Q: A methionine on one strand of this target, a Nudix hydrolase domain-containing protein, is surrounded by hydrophobic side chains from an 87-residue minibinder.

The target sequence is: METNDLRMVEENFQFDIRASGILWNEETDAILLSMENDEQGIQVLPGGAVKRFETSQQAVVREMLEETGYETEIVRLLALIESTFSIEENTDKTYQQINFVYLLKRVAHSDRHKIVASEEKVRPVWKHRKDVKNVKPTILNEIIAEFPTSVRFEVSFD

The starting binder is: SLEEHEREARELLEEAIRRGMTPDEVREFLREAGFAEEVINIIVAVYRFMRNAKSEGFFEGAREILYQLLIFGAMRRDQRRERARRQ

Backbone model:
């Protein structure tokens, strides 16, 4: 294990930048989501922390391949979200991040790669856009429904 | 190009650190460089974290994040300028 994630870390605070992808199948009008909490049906976009020596565009393409097996290319940036949150495992720690949300499509004629077994905790599923309703942070539900034509700059305290 | 944006971002960041700019000075510095206000707000927020860093590791983390945000800001500025010029 080792990571080159770009982050600021101290005892009860972490700041990083995240690149997230909305992989869209235009034919079926479905997007690819991951489950964060199966008991509550909470979904998130695939993605991860931006690493040293990469841009957010490079990071989202890398993360999509790693987590979903799809080779993707960027259509456009949909949003930048300033998020502040805590997680159940450590409610004393605050996470802040800048989340770059990109609209993606599959590279034409590419085959899906196998997902590395150690990454199976996040299992992506395709969902028709009209059925998407429980994505965090909550502002993403509007962004997914609209596919805004101008980049949205948002703040979230989910 | 990405290389040009990386060089600009490095130069902007190094100048801000070298001069010990206040957050307000960074805001004006980026306005003069043509960055969009929404991007400037994000960059200044992270710059405040860097200025207030209590450890070398926290400072270096903030610096690396700022570098990437500056690359993004410069790329977005130039993409918007290019669209405006295409007539």
């Amino acid at each position: 294990m080792e990571t080159n994630d770009l982050r600021m870390v101290e005892e009860n605070f972490q700041f990083d930048i995240r690149a997230s992808g909305i992989l869209w199948n235009e034919e079926t009008d479905a997007i690819l989501l991951s489950m964060e909490n199966d008991e509550q049906g909470i979904q998130v976009l695939p993605g991860g922390a931006v690493k040293r020596f990469e841009t957010s565009q490079q990071a989202v393409v890398r993360e999509m391949l790693e987590e979903t097996g799809y080779e993707t290319e960027i259509v456009r940036l949909l949003a930048l979200i300033e998020s502040t949150f805590s997680i159940e495992e450590n409610t004393d720690k605050t996470y802040q991040q800048i989340n770059f949300v990109y609209l993606l499509k599959r590279v034409a004629h590419s085959d899906r790669h196998k997902i590395v077994a150690s990454e199976e905790k996040v299992r992506p599923v395709w969902k028709h856009r009209k059925d998407v309703k429980n994505v965090k942070p909550t502002i993403l539900n509007e962004i997914i429904a609209e596919f805004p034509t101008s980049v949205r700059f948002e703040v979230s305290f989910d | 190009s990405l290389e040009e944006h990386e060089r600009e971002a490095r130069e902007l960041l190094e100048e801000a650190i070298r001069r010990g700019m206040t957050p307000d000075e960074v805001r004006e510095f980026l306005r003069e460089a043509g960055f969009a206000e929404e991007v400037i707000n994000i960059i200044v927020a992270v710059y405040r974290f860097m200025r207030n860093a209590k450890s070398e590791g926290f400072f270096e983390g903030a610096r690396e994040i700022l570098y990437q945000l500056l690359i993004f800001g410069a790329m977005r500025r130039d993409q918007r300028r290019e669209r405006a010029r295409r007539q």

How do the two fit together?

A: That residue is the target's Met8. Binder helices 3 and 4 cover it and other strand residues of the target, including Phe15, Leu80 and Phe100. All structures and outcomes here are computed, with no experiment behind them. Each trial mutates the working design, meaning the best binder so far, and is compared with it.

Q: The first trial pairs Gly61Tyr with Ala62Leu in helix 4. Gly61 grazes the target's Arg7 and Met8, and Ala62 rests on Met8. Is affinity gained or lost?

A: A great deal is predicted to be lost, and no reliable bound arrangement emerges. There may be too little room for large side chains here, though neither mutation can be blamed alone.

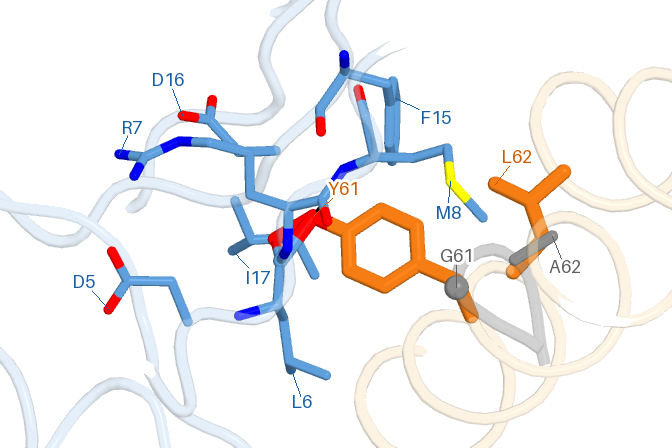
Gly61Tyr and Ala62Leu, with old side chains gray, new ones orange, and target residues including Arg7, Met8 and Phe15 blue. Only one of the repeated predictions is pictured each time, with dashes for its possible hydrogen bonds; the text goes by what most predictions agree on, which may be fewer bonds.

Q: What would you expect from Ala45Arg in helix 3 with Arg83Ala in helix 4? Neither original residue keeps contact with the target.

A: They probably strengthen binding, according to the prediction, and both enter the working design. Arg45 forms a salt bridge with the target's Glu82, while Ala83 has no lasting partner. The charge pair is the likelier cause, although the trial does not separate the mutations.

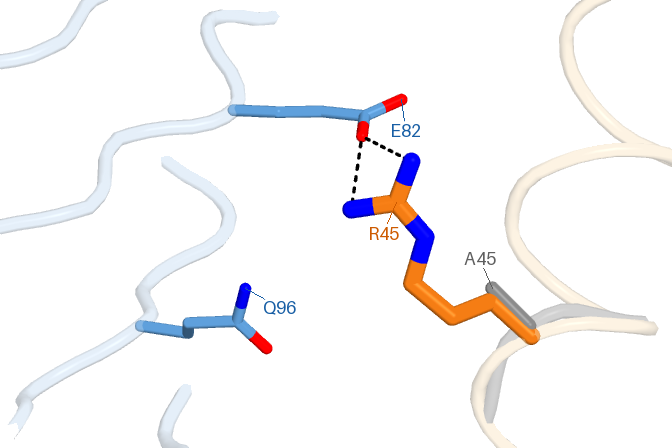
Ala45Arg beside target residues Glu82 and Gln96.

Q: Phe58, in binder helix 4, lies against the target's Met8, Val9, Glu10 and Phe13. What does Phe58Ala do to affinity?

A: It lowers predicted affinity sharply. Alanine holds none of those contacts, and the binder shifts on the target. The ring seems to anchor this end of the helix.

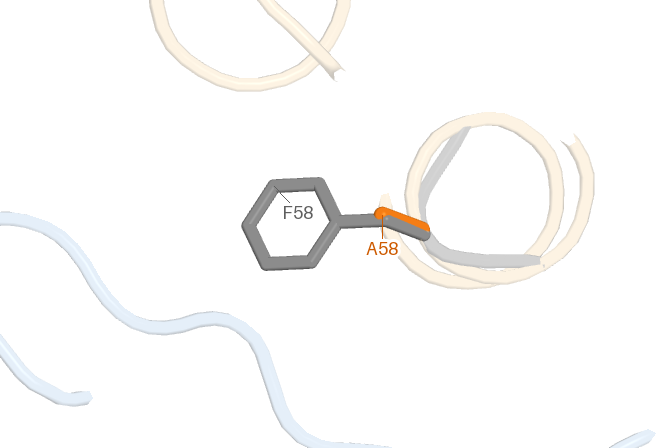
Phe58Ala, with the old binder laid onto the new pose and no target residue close enough to draw.

Q: Phe49, in binder helix 3, touches the target's Met8, Phe13 and Phe15. Does Phe49Met weaken or strengthen the association?

A: Neither, as modelled, so Phe49 stays. Methionine reaches the same residues, suggesting that a flexible hydrophobic chain can stand in for this ring.

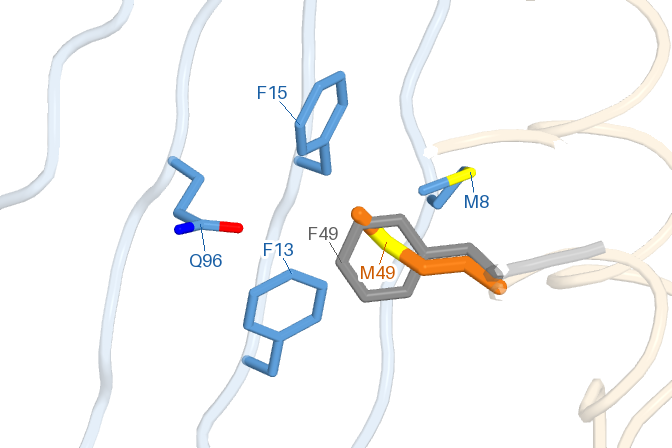
Phe49Met with target residues Met8, Phe13, Phe15 and Gln96.

Q: Imagine Phe49Tyr instead, at that same patch. How would affinity compare?

A: Predicted affinity is roughly unchanged, and the mutation is not kept. Tyrosine preserves the packing and adds a hydrogen bond to the target's Gln96. That bond may only repay the cost of taking polar groups out of water.

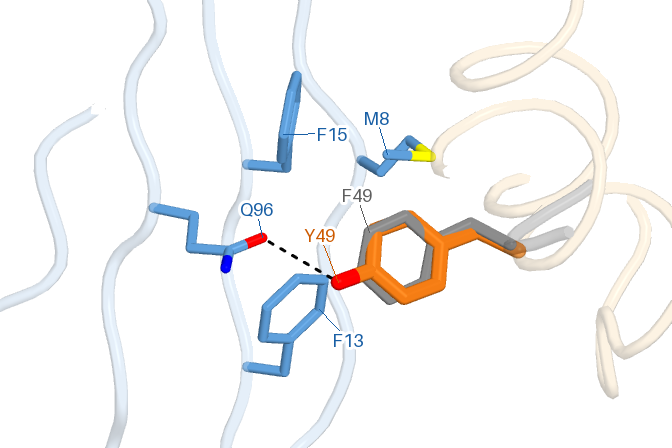
Phe49Tyr with target residues Met8, Phe13, Phe15 and Gln96.

Q: The binder's Arg76, in helix 4, leans on the target's Val151 and Phe153. Does Arg76Met gain or lose affinity?

A: Computed affinity is conserved, and arginine stays. Methionine touches the same pair, while binder Ile65 picks up the target's Ile17. The positive charge appears to matter little here.

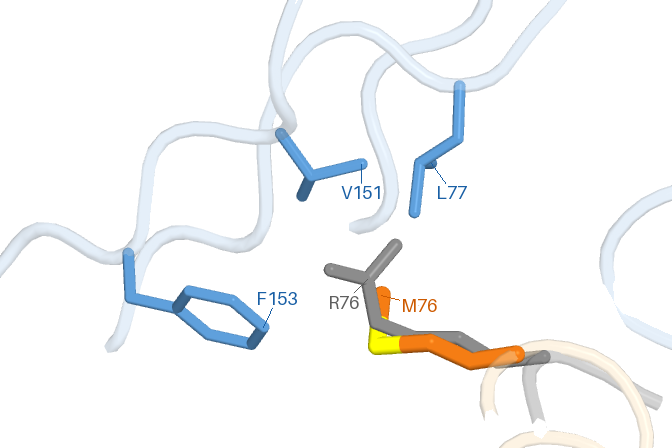
Arg76Met near target residues Leu77, Val151 and Phe153.

Q: Ile17 of the binder sits in helix 1, with no consistent target contact. What should Ile17Glu do to binding, if anything?

A: Probably nothing: the prediction is about level, leaving the working design as it is. Glutamate finds no partner either, as expected for a position outside the interface.

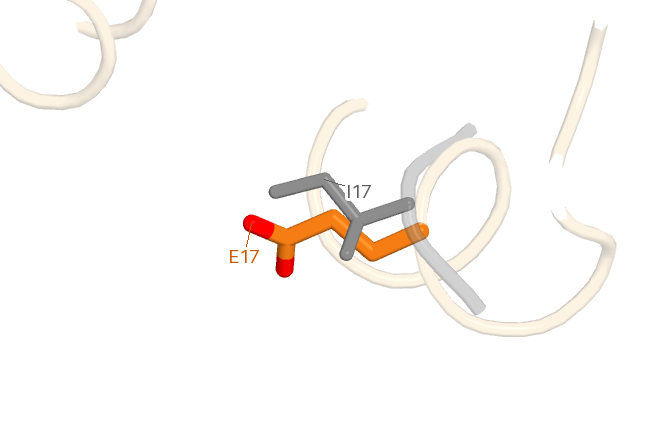
Ile17Glu in the binder, with no target residue near enough to draw.

Q: Back to the binder ring that spans the target's Met8, Val9, Glu10 and Phe13. What does Phe58Arg do to affinity?

A: It greatly lowers expected affinity, and the binder cannot be placed with confidence. Arginine might in principle pair with the target's Glu10, but a charged group is presumably a poor replacement for a ring against hydrophobic neighbours.

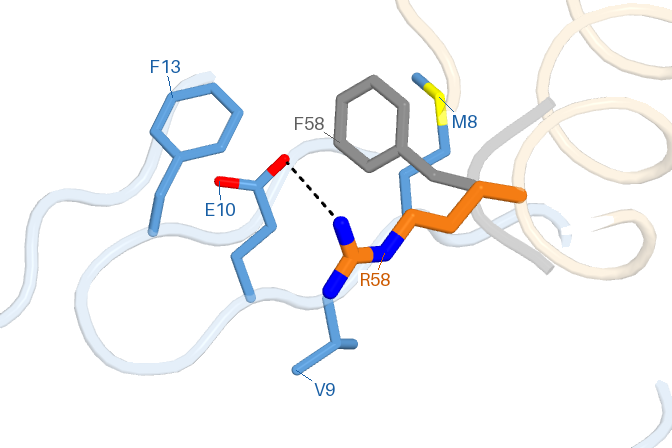
Phe58Arg with target residues Met8, Val9, Glu10 and Phe13.

Q: Take Leu2Phe with Phe72Gln. Leu2, in helix 1, brushes the target's Thr55 and Gln58, while Phe72, in helix 4, sits on its Leu77, Leu80 and Phe100. Is the association weaker or stronger?

A: It is predicted to be far weaker. Phe2 makes no lasting contact, and Gln72 retains only the target's Phe100. Binder Glu64 also loses its salt bridge to target Arg52, and binder Phe58 leaves target Val9. Removing the ring from a hydrophobic patch is the likelier cause, but the two effects are mixed.

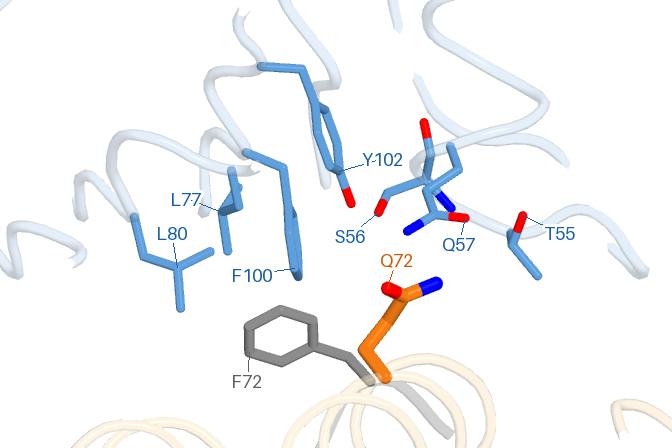
Phe72Gln among target residues including Leu77, Leu80, Phe100 and Tyr102.

Q: Val46, in binder helix 3, meets the target's Phe15. How would a version differing only by Val46Leu compare?

A: Its modelled affinity is much lower. Leucine touches the target's Met8 as well as Phe15, but binder Ile65 loses Met8. The larger side chain may crowd an already close fit.

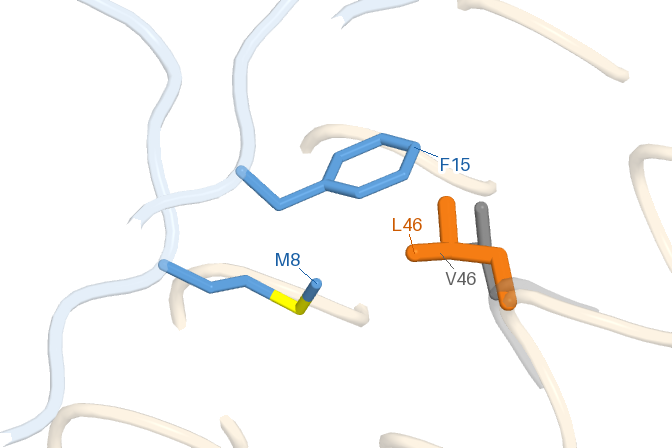
Val46Leu against target residues Met8 and Phe15.

Q: Consider Val39Ile with Gln68Arg. Val39, in helix 3, contacts the target's Phe153. Gln68, in helix 4, touches the target's Leu6 and hydrogen-bonds to its Glu54 backbone. Does the pair gain or lose affinity?

A: It loses predicted affinity. Both new residues keep those contacts, and Arg68 adds the target's Phe53. The contacts do not explain the decline or show which mutation causes it.

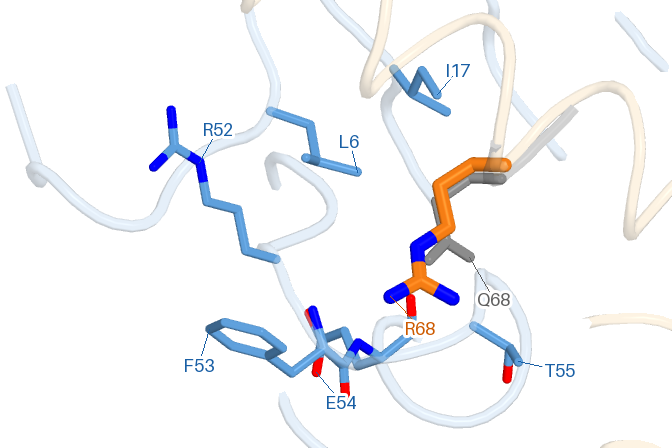
Gln68Arg near target residues including Leu6, Arg52, Phe53 and Glu54.

Q: What would you expect from Phe72Val alone, replacing the ring that covers the target's Leu77, Leu80 and Phe100?

A: Binding is expected to weaken greatly. Valine still reaches those residues, while binder Gln68 trades the target's Leu6 for Ile17, Thr55 and a hydrogen bond to the Ser56 backbone. Valine probably fills the patch less completely, so hydrophobic character alone seems insufficient.

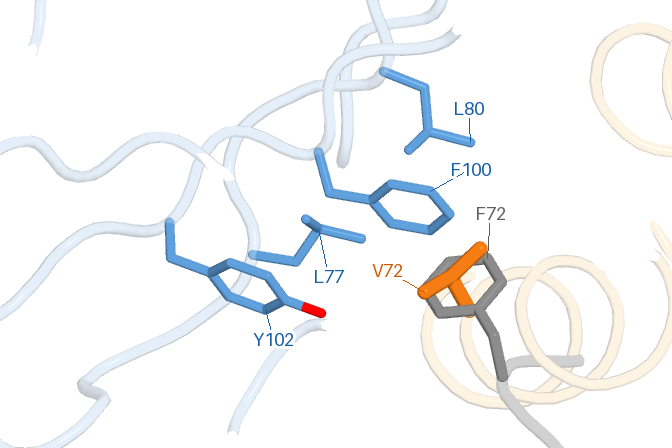
Phe72Val with target residues Leu77, Leu80, Phe100 and Tyr102.

Q: And what does Phe58Met do, where the ring contacts the target's Met8, Val9, Glu10 and Phe13?

A: It lowers computed affinity by a wide margin. Methionine keeps the target's Met8 and Glu10 but misses Val9 and Phe13, although binder Ile65 gains target Ile17. Together with the alanine and arginine results, this suggests a need for a broad, flat ring.

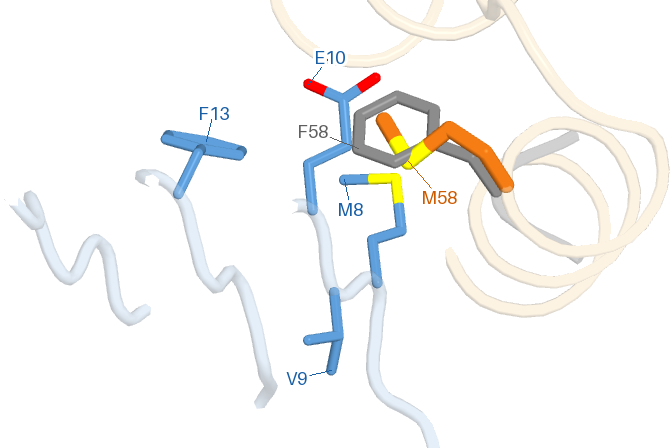
Phe58Met with target residues Met8, Val9, Glu10 and Phe13.

Q: Val46Ser puts a small polar residue where valine meets the target's Phe15. Does it weaken or strengthen the association?

A: It weakens the modelled association severely. Serine still touches Phe15, and contacts shuffle elsewhere: the binder gains packing on the target's Ile17, Gln96 and Ile98 but loses some on Arg7 and Val9. Since leucine also fares badly, the position seems to need both valine's size and its nonpolar character.

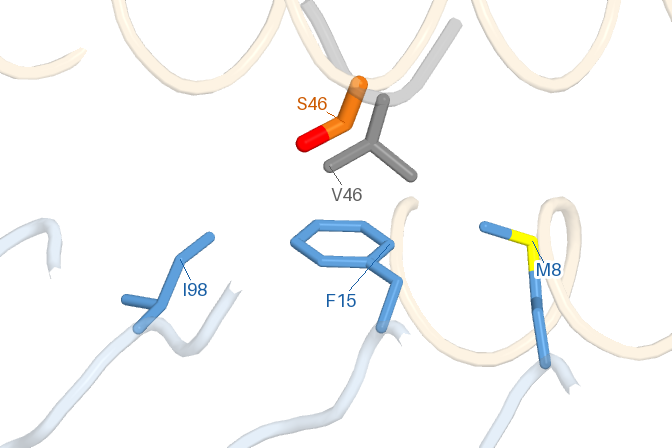
Val46Ser with target residues Met8, Phe15 and Ile98.

Q: Suppose the only mutation is Gln68Asn, shortening the side chain that touches the target's Leu6 and bonds to its Glu54 backbone. How does affinity compare?

A: It is predicted to be much higher, and Asn68 joins the working design. Asparagine keeps both interactions and adds the target's Ile17. Binder Ile65 and Leu69 also reach that isoleucine, while binder Glu64 lets go of target Leu6. The shorter amide may allow helix 4 to settle closer without sacrificing the hydrogen bond.

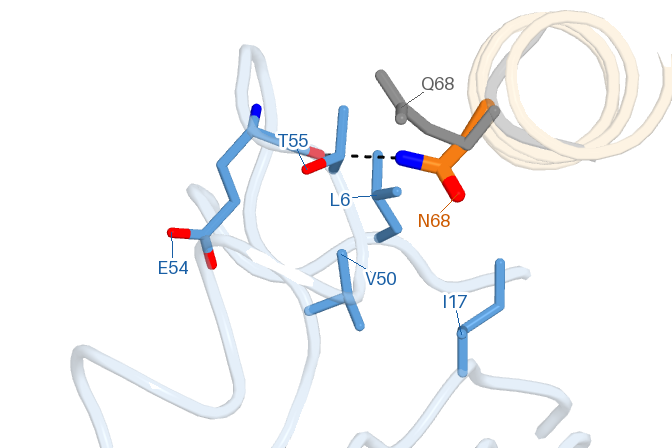
Gln68Asn with target residues Leu6, Ile17, Val50, Glu54 and Thr55.

Q: Arg76Ala trims the binder side chain lying on the target's Val151 and Phe153. Is affinity gained or lost?

A: The prediction is a gain, so Ala76 is carried forward. It touches only the target's Val151, but binder Leu2, Ala36 and Val46 now reach target Gln57, Phe153 and Met8, respectively. Binder Phe49, Asn68 and Leu69 lose target Phe15, Leu6 and Ile17, in that order. Since methionine makes no difference here, removing bulk may be what lets the binder seat better.

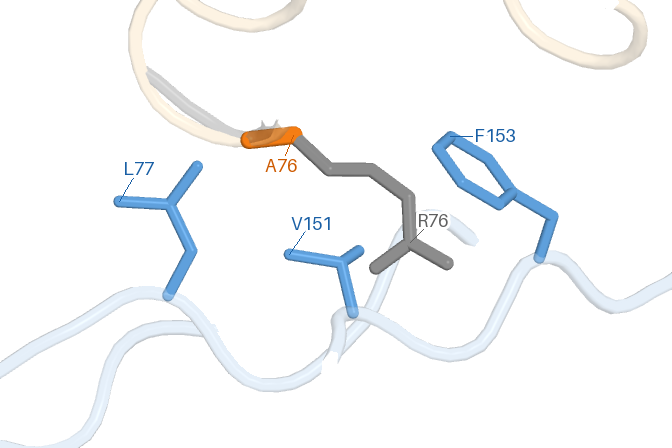
Arg76Ala near target residues Leu77, Val151 and Phe153, with the old binder laid onto the new pose.

Q: What should Ala62Met with Phe72Glu do to binding? Ala62 rests on the target's Met8, and Phe72 now contacts its Leu77, Leu80, Phe100, Tyr102 and Val151.

A: They probably weaken it, going by the prediction, and are not kept. Met62 touches the target's Met8 and Phe15. Glu72 hydrogen-bonds to the target's Gln57 and Tyr102 but gives up Leu80 and Val151, and the contacts just gained by binder Leu2, Ala36 and Val46 disappear. A charge in a hydrophobic patch may cost more than those bonds return, though the bulk of Met62 could contribute.

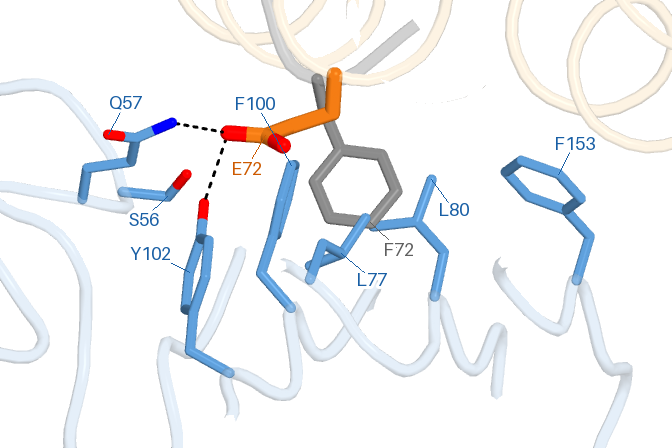
Phe72Glu among target residues including Gln57, Leu77, Leu80, Phe100 and Tyr102.

Q: Which design ranks best overall?

A: The one carrying Ala45Arg, Gln68Asn, Arg76Ala and Arg83Ala. It ranks far above the start, and its interface is predicted with confidence.

Its sequence is: SLEEHEREARELLEEAIRRGMTPDEVREFLREAGFAEEVINIIVRVYRFMRNAKSEGFFEGAREILYNLLIFGAMARDQRREAARRQ

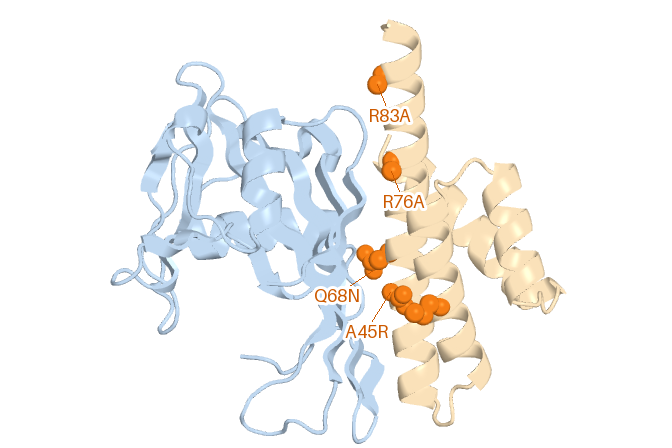
The whole final complex, with the target pale blue, the binder pale orange and side chains that differ from the start as orange spheres.

Q: So what does this target want from a binder?

A: The predictions favor two phenylalanines on helix 4: Phe58 on the target's strand around Met8, and Phe72 on its Leu77, Leu80 and Phe100 patch. They also favor compact, hydrophobic Val46 against target Phe15, and the short amide of Asn68 bonded to the target's Glu54 backbone. Alanine is preferred at binder position 76, and Arg45 opposite target Glu82 probably helps. Binder position 49 is more forgiving, accepting phenylalanine, methionine or tyrosine.

They disfavor smaller or polar replacements for Phe58 and Phe72, and either leucine or serine for Val46. Binder positions 61 and 62 are probably best left small, though that evidence comes only from paired mutations. On this surface, a side chain of fitting size appears to count for more than an extra contact or hydrogen bond.